Mutating a minibinder against a Promicromonospora protein

Our target is the DNA primase/polymerase bifunctional N-terminal domain-containing protein from Promicromonospora, or possibly one domain of it.

Target sequence: MDTTHELDPAPLEAVGRAASTHGTAEGALLLAAAGVPVFPCVQGGSRPLLPSGPRAASADPDRVASWWSRYPATNLAIPTGAASGLDVVEVYPDRSRSGISAVRLAMRAGLLPRPGLAISTPTGGLHLLFPRAPQTAQPSWDAPRSGLSFHGDSGHILLPPSLVLRADGVVARSQLVGPGNTSTGPVHAGALRRLVDPAPAQNGRPALAPTTALRPGQRRGHTADPRPVSPAGPQPMFRPDPGGPGRRPSEVVSL

Starting minibinder, 87 residues: DDDDDDNFEFLRRVRRLLKEIEDDDDDGSSSKKRRNKIGLQRIRRFLFGGDINEDVLRELFKEVAKSRNPAIRFFFFEIVWDLFILK

The two are predicted to dock like this:
Amino acid sequence: MDTTHELDPAPLEAVGRAASTHGTAEGALLLAAAGVPVFPCVQGGSRPLLPSGPRAASADPDRVASWWSRYPATNLAIPTGAASGLDVVEVYPDRSRSGISAVRLAMRAGLLPRPGLAISTPTGGLHLLFPRAPQTAQPSWDAPRSGLSFHGDSGHILLPPSLVLRADGVVARSQLVGPGNTSTGPVHAGALRRLVDPAPAQNGRPALAPTTALRPGQRRGHTADPRPVSPAGPQPMFRPDPGGPGRRPSEVVSL
Amino acid sequence: DDDDDDNFEFLRRVRRLLKEIEDDDDDGSSSKKRRNKIGLQRIRRFLFGGDINEDVLRELFKEVAKSRNPAIRFFFFEIVWDLFILK
């Protein structure tokens, strides 16, 4: 039992409210008012608009309003991890890289709870949103063979109501698809990774899978005292956002 | 093989219902909204009573994500998520 480490529902609630707005400017201001830093992305895409990328993210309402006044039709993104209090599991859309089986495996192992929110991505995948346990450090990672990515520290995601213009000319939306769930909990990024992305087999044998003894969140009483994490880490630019990449496109949800 | 035929017909029924629901949003008829609700409940019963494989679940979710109606998206998401636990 950590002394003061309670899960904060406010970031999830703010994302849910932003998803219901009529445009990204309104969504950005709602997020900023809740203390969730935001940054603009190019219109119709997922590339950060500002030179500092996700490190420019801010919850200052004057700065956010200034950005959307100057760039009124831009897309909306947040940093993930400690900067927003949200971790995200991305489930890839492609049949060859679909994460559906990996999600099932993780849920049965107790490593993945029901998400706090679920967002369909413009490429037809999912972003599953979870609260970040306070004072923890969880790096982002990719597991493309299992069809999953984890967006934690130094990561970012595009949010509803953003729109992406795909290379085939089709407009696709980031959309909330799962209702709010207050019974969700955090994800142990390392344990999840070991389960869904085991080390390559040696001598043609599969690598050992993580045991069920590694249970995420089996006690919230972990006494690890992670150092405070700086907001909007200055680390890498967006990596695994599927909004514009050459992934197999999903069906467009408009018209 | 027999299961594949049932699953494809199920997906066809889902696609048809989703199209009817979008058309009904323009109409606003209360009798059509009740019919669509009944159709959704039948789909729920089929999903929990049938042998739905992961390919069908993936296709179902892709079709549902196209809907502009959040009640439809939430309805199917909850069913799909519960099926992950039950299977």

The site combines a target helix bearing Ile100, Val103, Arg104 and Met107, strands bearing Leu126 and Gln175 to Gly178, and loops bearing Arg95 and Arg114. The binder meets it mainly with its third and fourth helices.

Each round mutates the current lead, the best binder so far. All structures and effects on binding are computed, not measured.

Round 1. Problem: Rate glutamate 54 to glutamine as positive, negative or null for predicted affinity. Solution: Negative, most likely. Glu54, in the binder's third helix, rests against target Ile100 and hydrogen-bonds to Ser101. The variant cannot be placed reliably, but glutamine is similar in size, which suggests the negative charge matters.

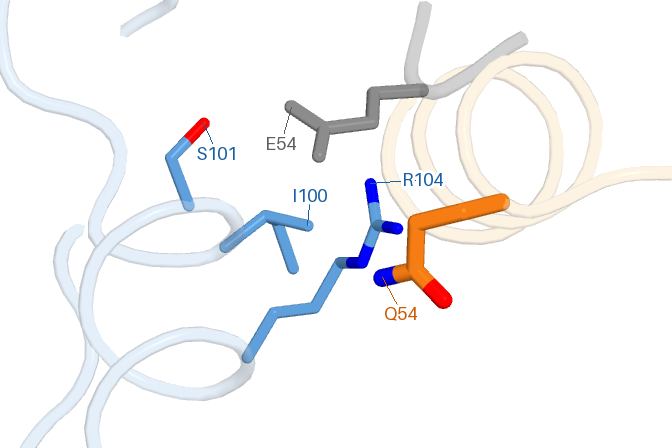
Glutamate 54 (gray) to glutamine (orange), overlaid on the earlier pose, with target Ile100, Ser101 and Arg104 (blue). In every panel, a dashed line is a polar contact in that particular model; a bond that most other predictions lack is treated as absent in the text.

Round 2. Problem: Is the arginine 58 to tyrosine variant predicted to bind better? Solution: No, predicted comparable. This third-helix arginine hydrogen-bonds to target Ser98 but lies near the likewise positive Arg95. Tyrosine instead contacts target Asp94 and bonds to its backbone, while binder Asp55 switches its salt bridge from target Arg95 to Arg97. The exchanges apparently balance, and arginine stays.

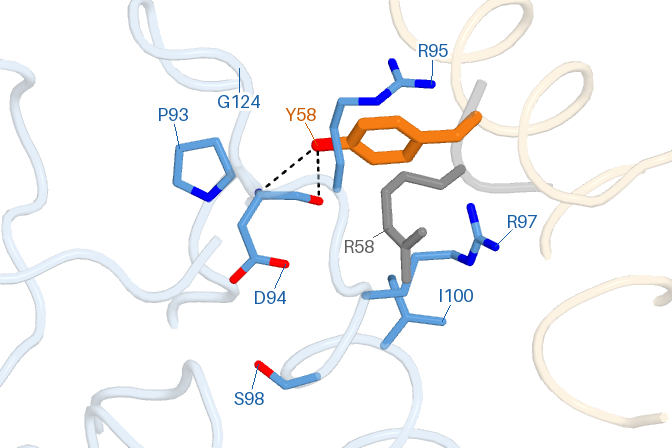
Arginine 58 to tyrosine, with target Asp94, Arg95, Arg97 and Ser98.

Round 3. Problem: Is predicted binding better, worse or the same with glutamate 54 to aspartate, phenylalanine 61 to tyrosine and phenylalanine 84 to glutamine together? Solution: Worse. Binder Phe61 covers target Leu126 and Val177, while binder Phe84 lies along the target helix. Added polarity may suit these greasy surfaces poorly, but no dependable pose emerges, and we cannot blame any single mutation.

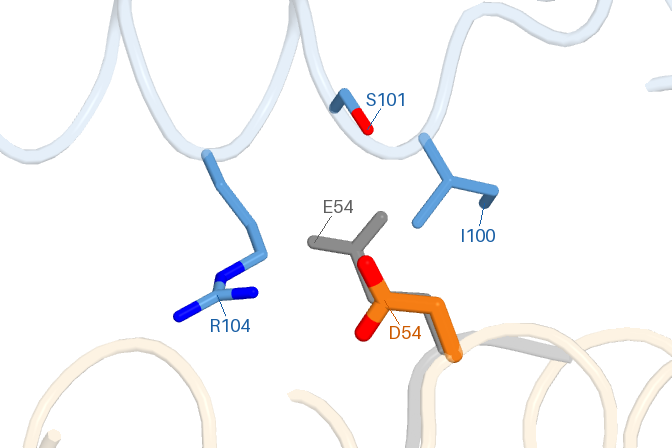
Glutamate 54 to aspartate, overlaid on the earlier pose, with target Ile100, Ser101 and Arg104.

Round 4. Problem: Categorise phenylalanine 74 to arginine: affinity-enhancing, affinity-reducing or affinity-neutral. Solution: Affinity-reducing, by prediction. This fourth-helix ring lies across target Leu176 to Pro179, a largely nonpolar stretch that probably offers a charge little compensation for leaving water. The variant's placement is uncertain.

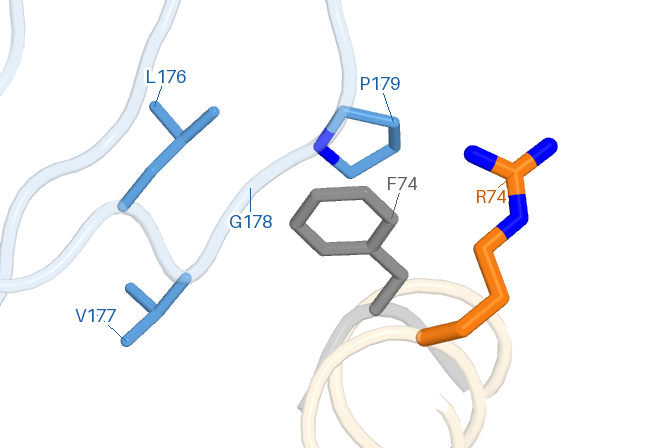
Phenylalanine 74 to arginine, overlaid on the earlier pose, with target Leu176 to Pro179.

Round 5. Problem: How would you rate arginine 73 to lysine for predicted affinity? Solution: Negative, most likely. From the fourth helix, Arg73 leans on target Gln175 and Val177 and hydrogen-bonds to the Leu176 backbone. Lysine keeps the charge yet yields no trustworthy pose, so arginine's reach and flat guanidinium group may be what counts.

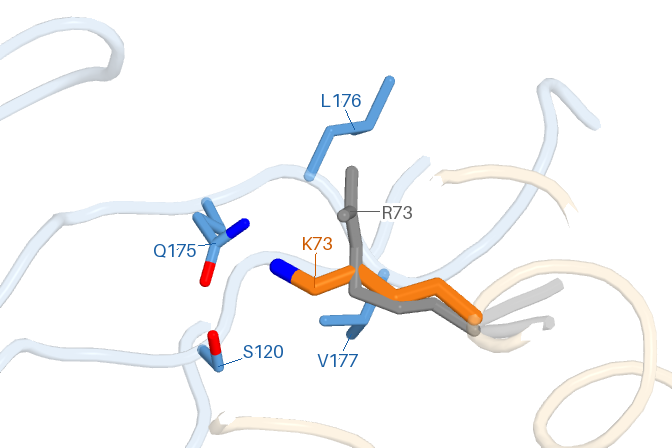
Arginine 73 to lysine, overlaid on the earlier pose, with target Gln175, Leu176 and Val177.

Round 6. Problem: Is phenylalanine 74 to methionine expected to give a better binder? Solution: No, predicted worse. The ring's fit over target Leu176 to Pro179 gives way to an unresolved arrangement. Methionine is also hydrophobic, so we can infer a preference for a broad, rigid face.

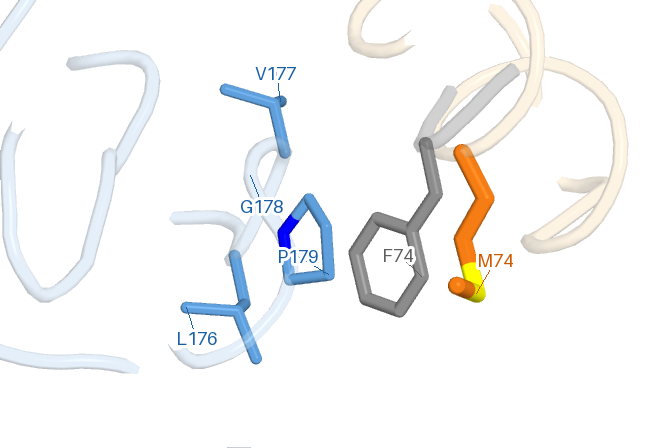
Phenylalanine 74 to methionine, overlaid on the earlier pose, with target Leu176 to Pro179.

Round 7. Problem: Is glutamate 54 to aspartate, alone, better, worse or the same for modelled binding? Solution: Far better, and it becomes the current lead. The shorter acid keeps the contacts with target Ile100 and Ser101 and adds a salt bridge to Arg104, plausibly because its charge is better placed. Binder Val64 also gains target Val177, though binder Trp81 loses target Val103. Round 3's setback now points toward one or both phenylalanine replacements.

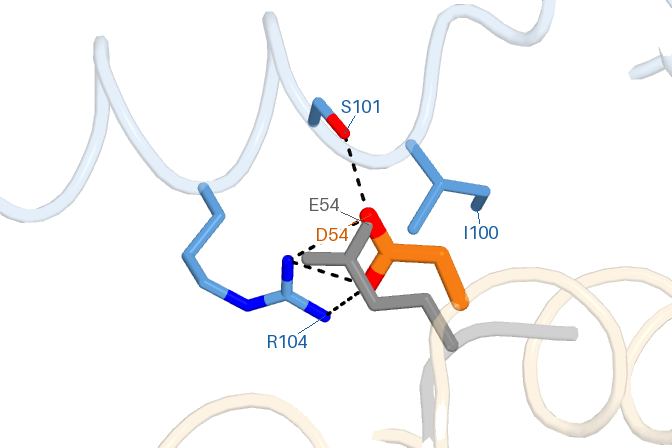
Glutamate 54 to aspartate, with target Ile100, Ser101 and Arg104.

Round 8. Problem: Categorise the effect of arginine 58 to glutamine on affinity. Solution: Predicted affinity-reducing. Glutamine removes the like-charge pairing with target Arg95, keeps Pro93, meets Ile100 and bonds to the Tyr92 backbone. However, binder Val64 loses target Val177, and binder Phe84 loses target Ile100 and Val103. That lost packing may outweigh the gains.

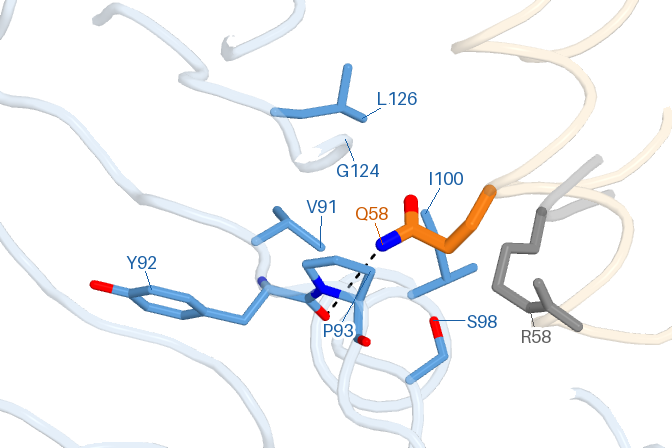
Arginine 58 to glutamine, with target Tyr92, Pro93 and Ile100.

Round 9. Problem: Rate alanine 65 to glycine for predicted affinity. Solution: Negative, most likely. This third-helix alanine only grazes target Ser120, Gln175 and Val177. Binder Gly65 and Ser67 gain backbone hydrogen bonds to target Gln175, but binder Arg73 loses target Val177. Glycine's flexibility may also loosen the helix.

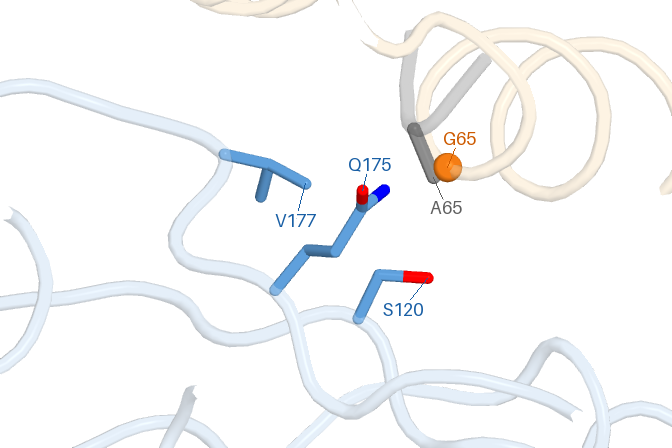
Alanine 65 to glycine, with target Ser120, Gln175 and Val177.

Round 10. Problem: Is the serine 67 to isoleucine variant predicted to be the better binder? Solution: Yes, predicted better, and we carry it forward. This loop serine skims target Gln175, whereas isoleucine makes no lasting target contact, and binder Asp54 loses its packing against target Ile100. The contacts do not explain the gain.

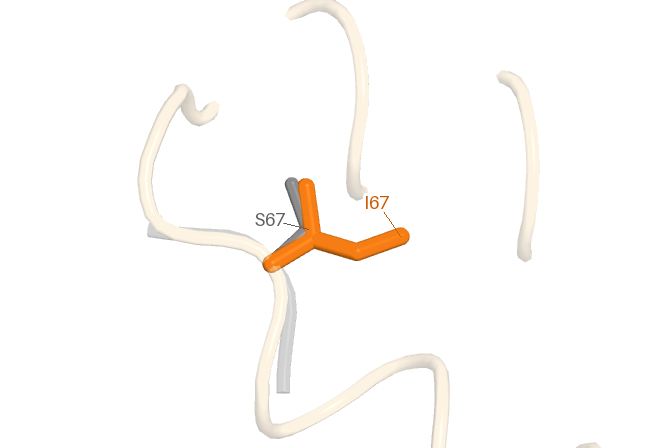
Serine 67 to isoleucine, with no target residue near enough to draw.

Round 11. Problem: Do alanine 65 to proline, glutamate 78 to lysine and lysine 87 to glutamine leave predicted binding better, worse or the same? Solution: About the same, so none is kept. Proline settles against target Ser120, Gln175 and Val177, and the binder's terminal Gln87 makes a backbone hydrogen bond to target Arg108. Lys78, in the fourth helix, forfeits glutamate's salt bridge to target Arg114. Gains and losses may cancel.

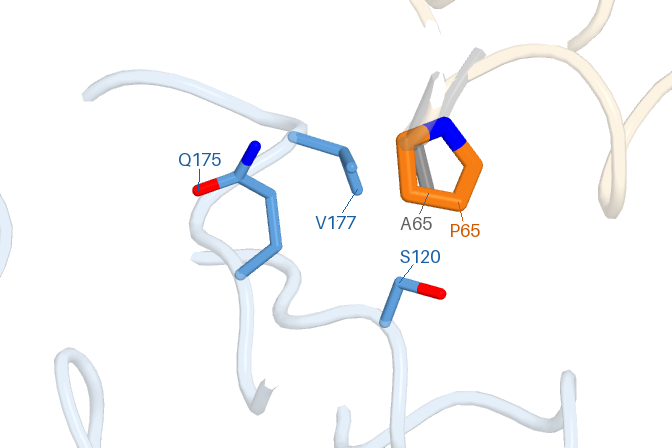
Alanine 65 to proline, with target Ser120, Gln175 and Val177.

Round 12. Problem: Is proline 70 to glutamine affinity-enhancing, affinity-reducing or affinity-neutral? Solution: Strongly affinity-reducing, by prediction. Pro70, early in the fourth helix, has no persistent target partner, and glutamine merely brushes target Ser20. Binder Phe84 loses its backbone bond to target Arg104, while binder Asp54 gains contacts. This hardly explains so large a drop; perhaps proline's rigidity shapes the binder.

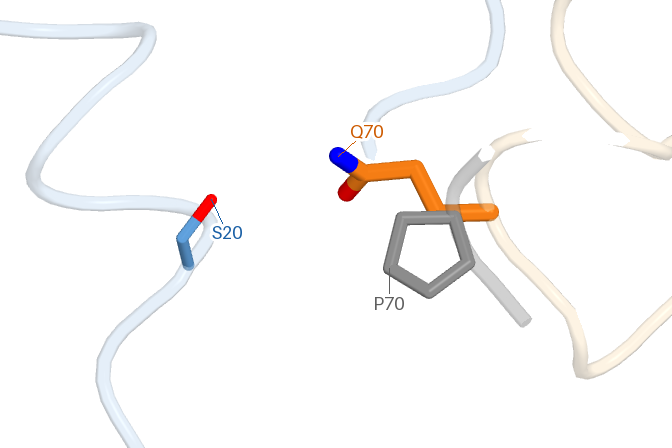
Proline 70 to glutamine, with target Ser20.

Round 13. Problem: Rate arginine 58 to glutamine for predicted affinity, now that the binder carries Ile67. Solution: Null, most likely, so arginine stays. Glutamine leaves target Arg95, touches Pro93 and Ile100, and bonds to Ser98 and the Tyr92 backbone, while binder Asp55 loses its bridge to target Arg95. Round 8's packing losses do not recur, which may explain the milder result.

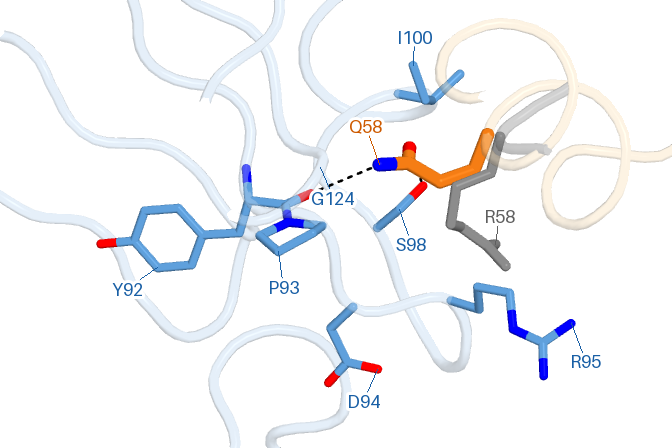
Arginine 58 to glutamine, with target Tyr92, Pro93, Arg95, Ser98 and Ile100.

Round 14. Problem: Is arginine 73 to phenylalanine predicted to improve binding? Solution: No, predicted far worse, with no credible placement. A phenyl ring might cover target Gln175 and Val177, but it cannot donate arginine's hydrogen bond to the Leu176 backbone. Taken with lysine's result, this suggests both shape and hydrogen bonding matter.

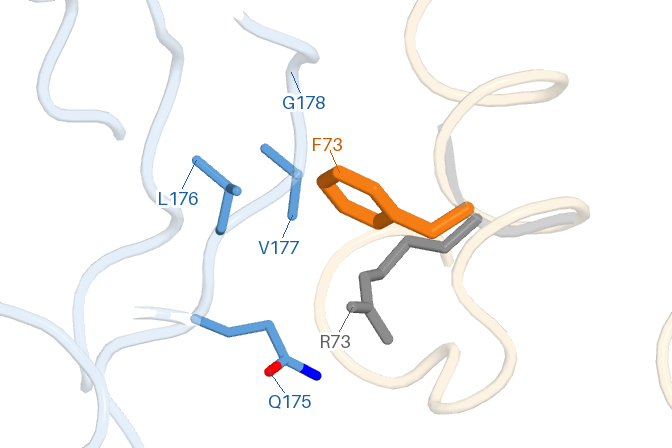
Arginine 73 to phenylalanine, overlaid on the earlier pose, with target Gln175 to Gly178.

Round 15. Problem: Is modelled binding better, worse or the same with arginine 58 to glutamine, glutamate 78 to asparagine and phenylalanine 84 to leucine? Solution: About the same, and the current lead stands. Glutamine again leaves target Arg95 for Pro93 and Ser98. Asparagine replaces the salt bridge to target Arg114 with a hydrogen bond, and leucine trades target Ile100, Val103 and Arg104 for Met107. The combination seems tolerated.

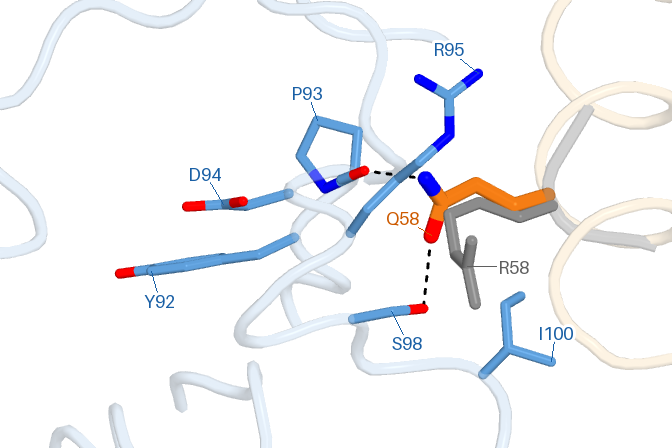
Arginine 58 to glutamine, the old binder overlaid on the new pose, with target Pro93, Ser98 and Ile100.

Round 16. Problem: Categorise alanine 65 to proline, phenylalanine 84 to valine and lysine 87 to glutamine together. Solution: Predicted affinity-enhancing, and all three join the current lead. Proline firms up alanine's faint contacts with target Ser120, Gln175 and Val177. Valine keeps target Arg104 and exchanges Ile100 and Val103 for Met107, while glutamine, like lysine, scarcely reaches the target. Binder Leu57, Phe74 and Phe77 gain target Ile100, Gly178 and Leu126, respectively. The helices may seat more snugly, but no mutation earns sole credit.

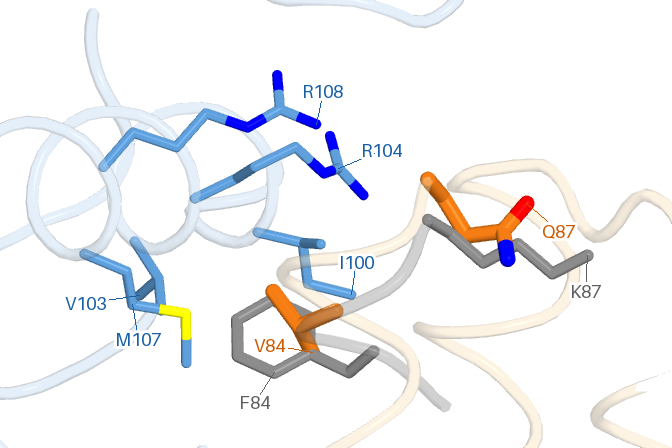
Phenylalanine 84 to valine and lysine 87 to glutamine, with target Arg104, Met107 and Arg108.

Round 17. Problem: Rate tryptophan 81 to arginine for predicted affinity. Solution: Negative, most likely. This fourth-helix tryptophan nestles among target Val103, Met107, Leu112, Pro115 and Leu128. Arginine abandons them and lies against target Arg114, while binder Pro65 loses target Gln175 and Val177. Lost hydrophobic packing and charge repulsion probably both contribute.

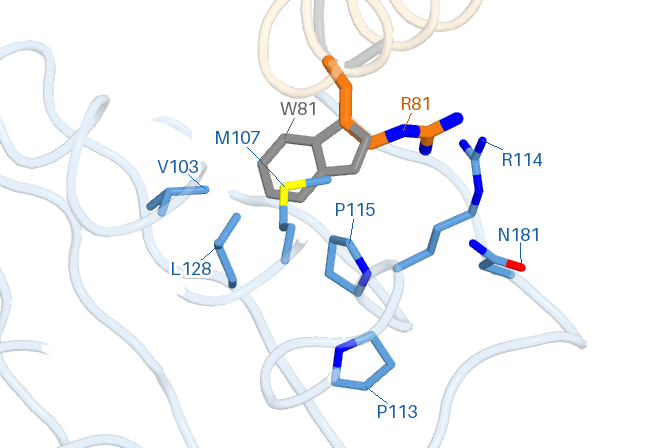
Tryptophan 81 to arginine, with target Val103, Met107, Arg114, Pro115 and Leu128.

The best design overall comes from round 16. It carries Asp54, Pro65, Ile67, Val84 and Gln87, has a confidently modelled interface, and is predicted to bind far better than the start.

Final sequence: DDDDDDNFEFLRRVRRLLKEIEDDDDDGSSSKKRRNKIGLQRIRRFLFGGDINDDVLRELFKEVPKIRNPAIRFFFFEIVWDLVILQ

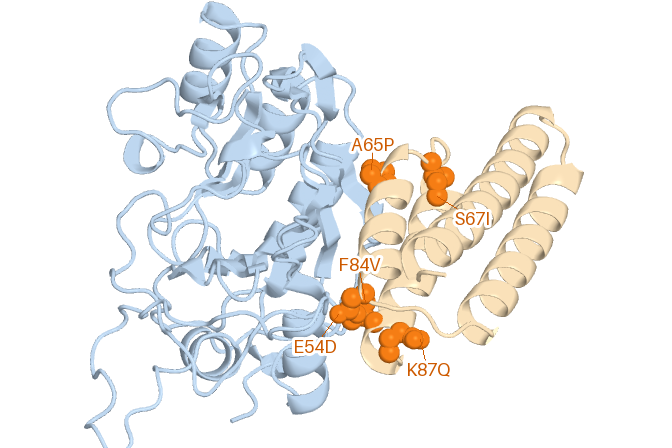
The final complex, with the target pale blue, the binder pale orange and the mutated side chains as orange spheres.

What, then, does this target want? The predictions favor a hydrophobic core on the binder's fourth helix: Trp81 among the nonpolar residues around target Met107 and Leu128, and an aromatic Phe74 across target Leu176 to Pro179. Binder Phe61 and Phe77 add packing on target Leu126, though neither is tested alone.

Around that core, they favor binder Arg73 bonding to the target Leu176 backbone, and a short acid at binder position 54 pairing with target Arg104. Binder Pro65, Val84 and Gln87 are favored as a set, with Glu78 still bridging to target Arg114. Binder Ile67 and Pro70 are preferred despite lacking stable target contacts, and nothing tried at position 58 beats arginine.

They argue against positive charge at binder positions 74 and 81, methionine at 74, lysine or phenylalanine at 73, glycine at 65, and glutamine at 54 or 70.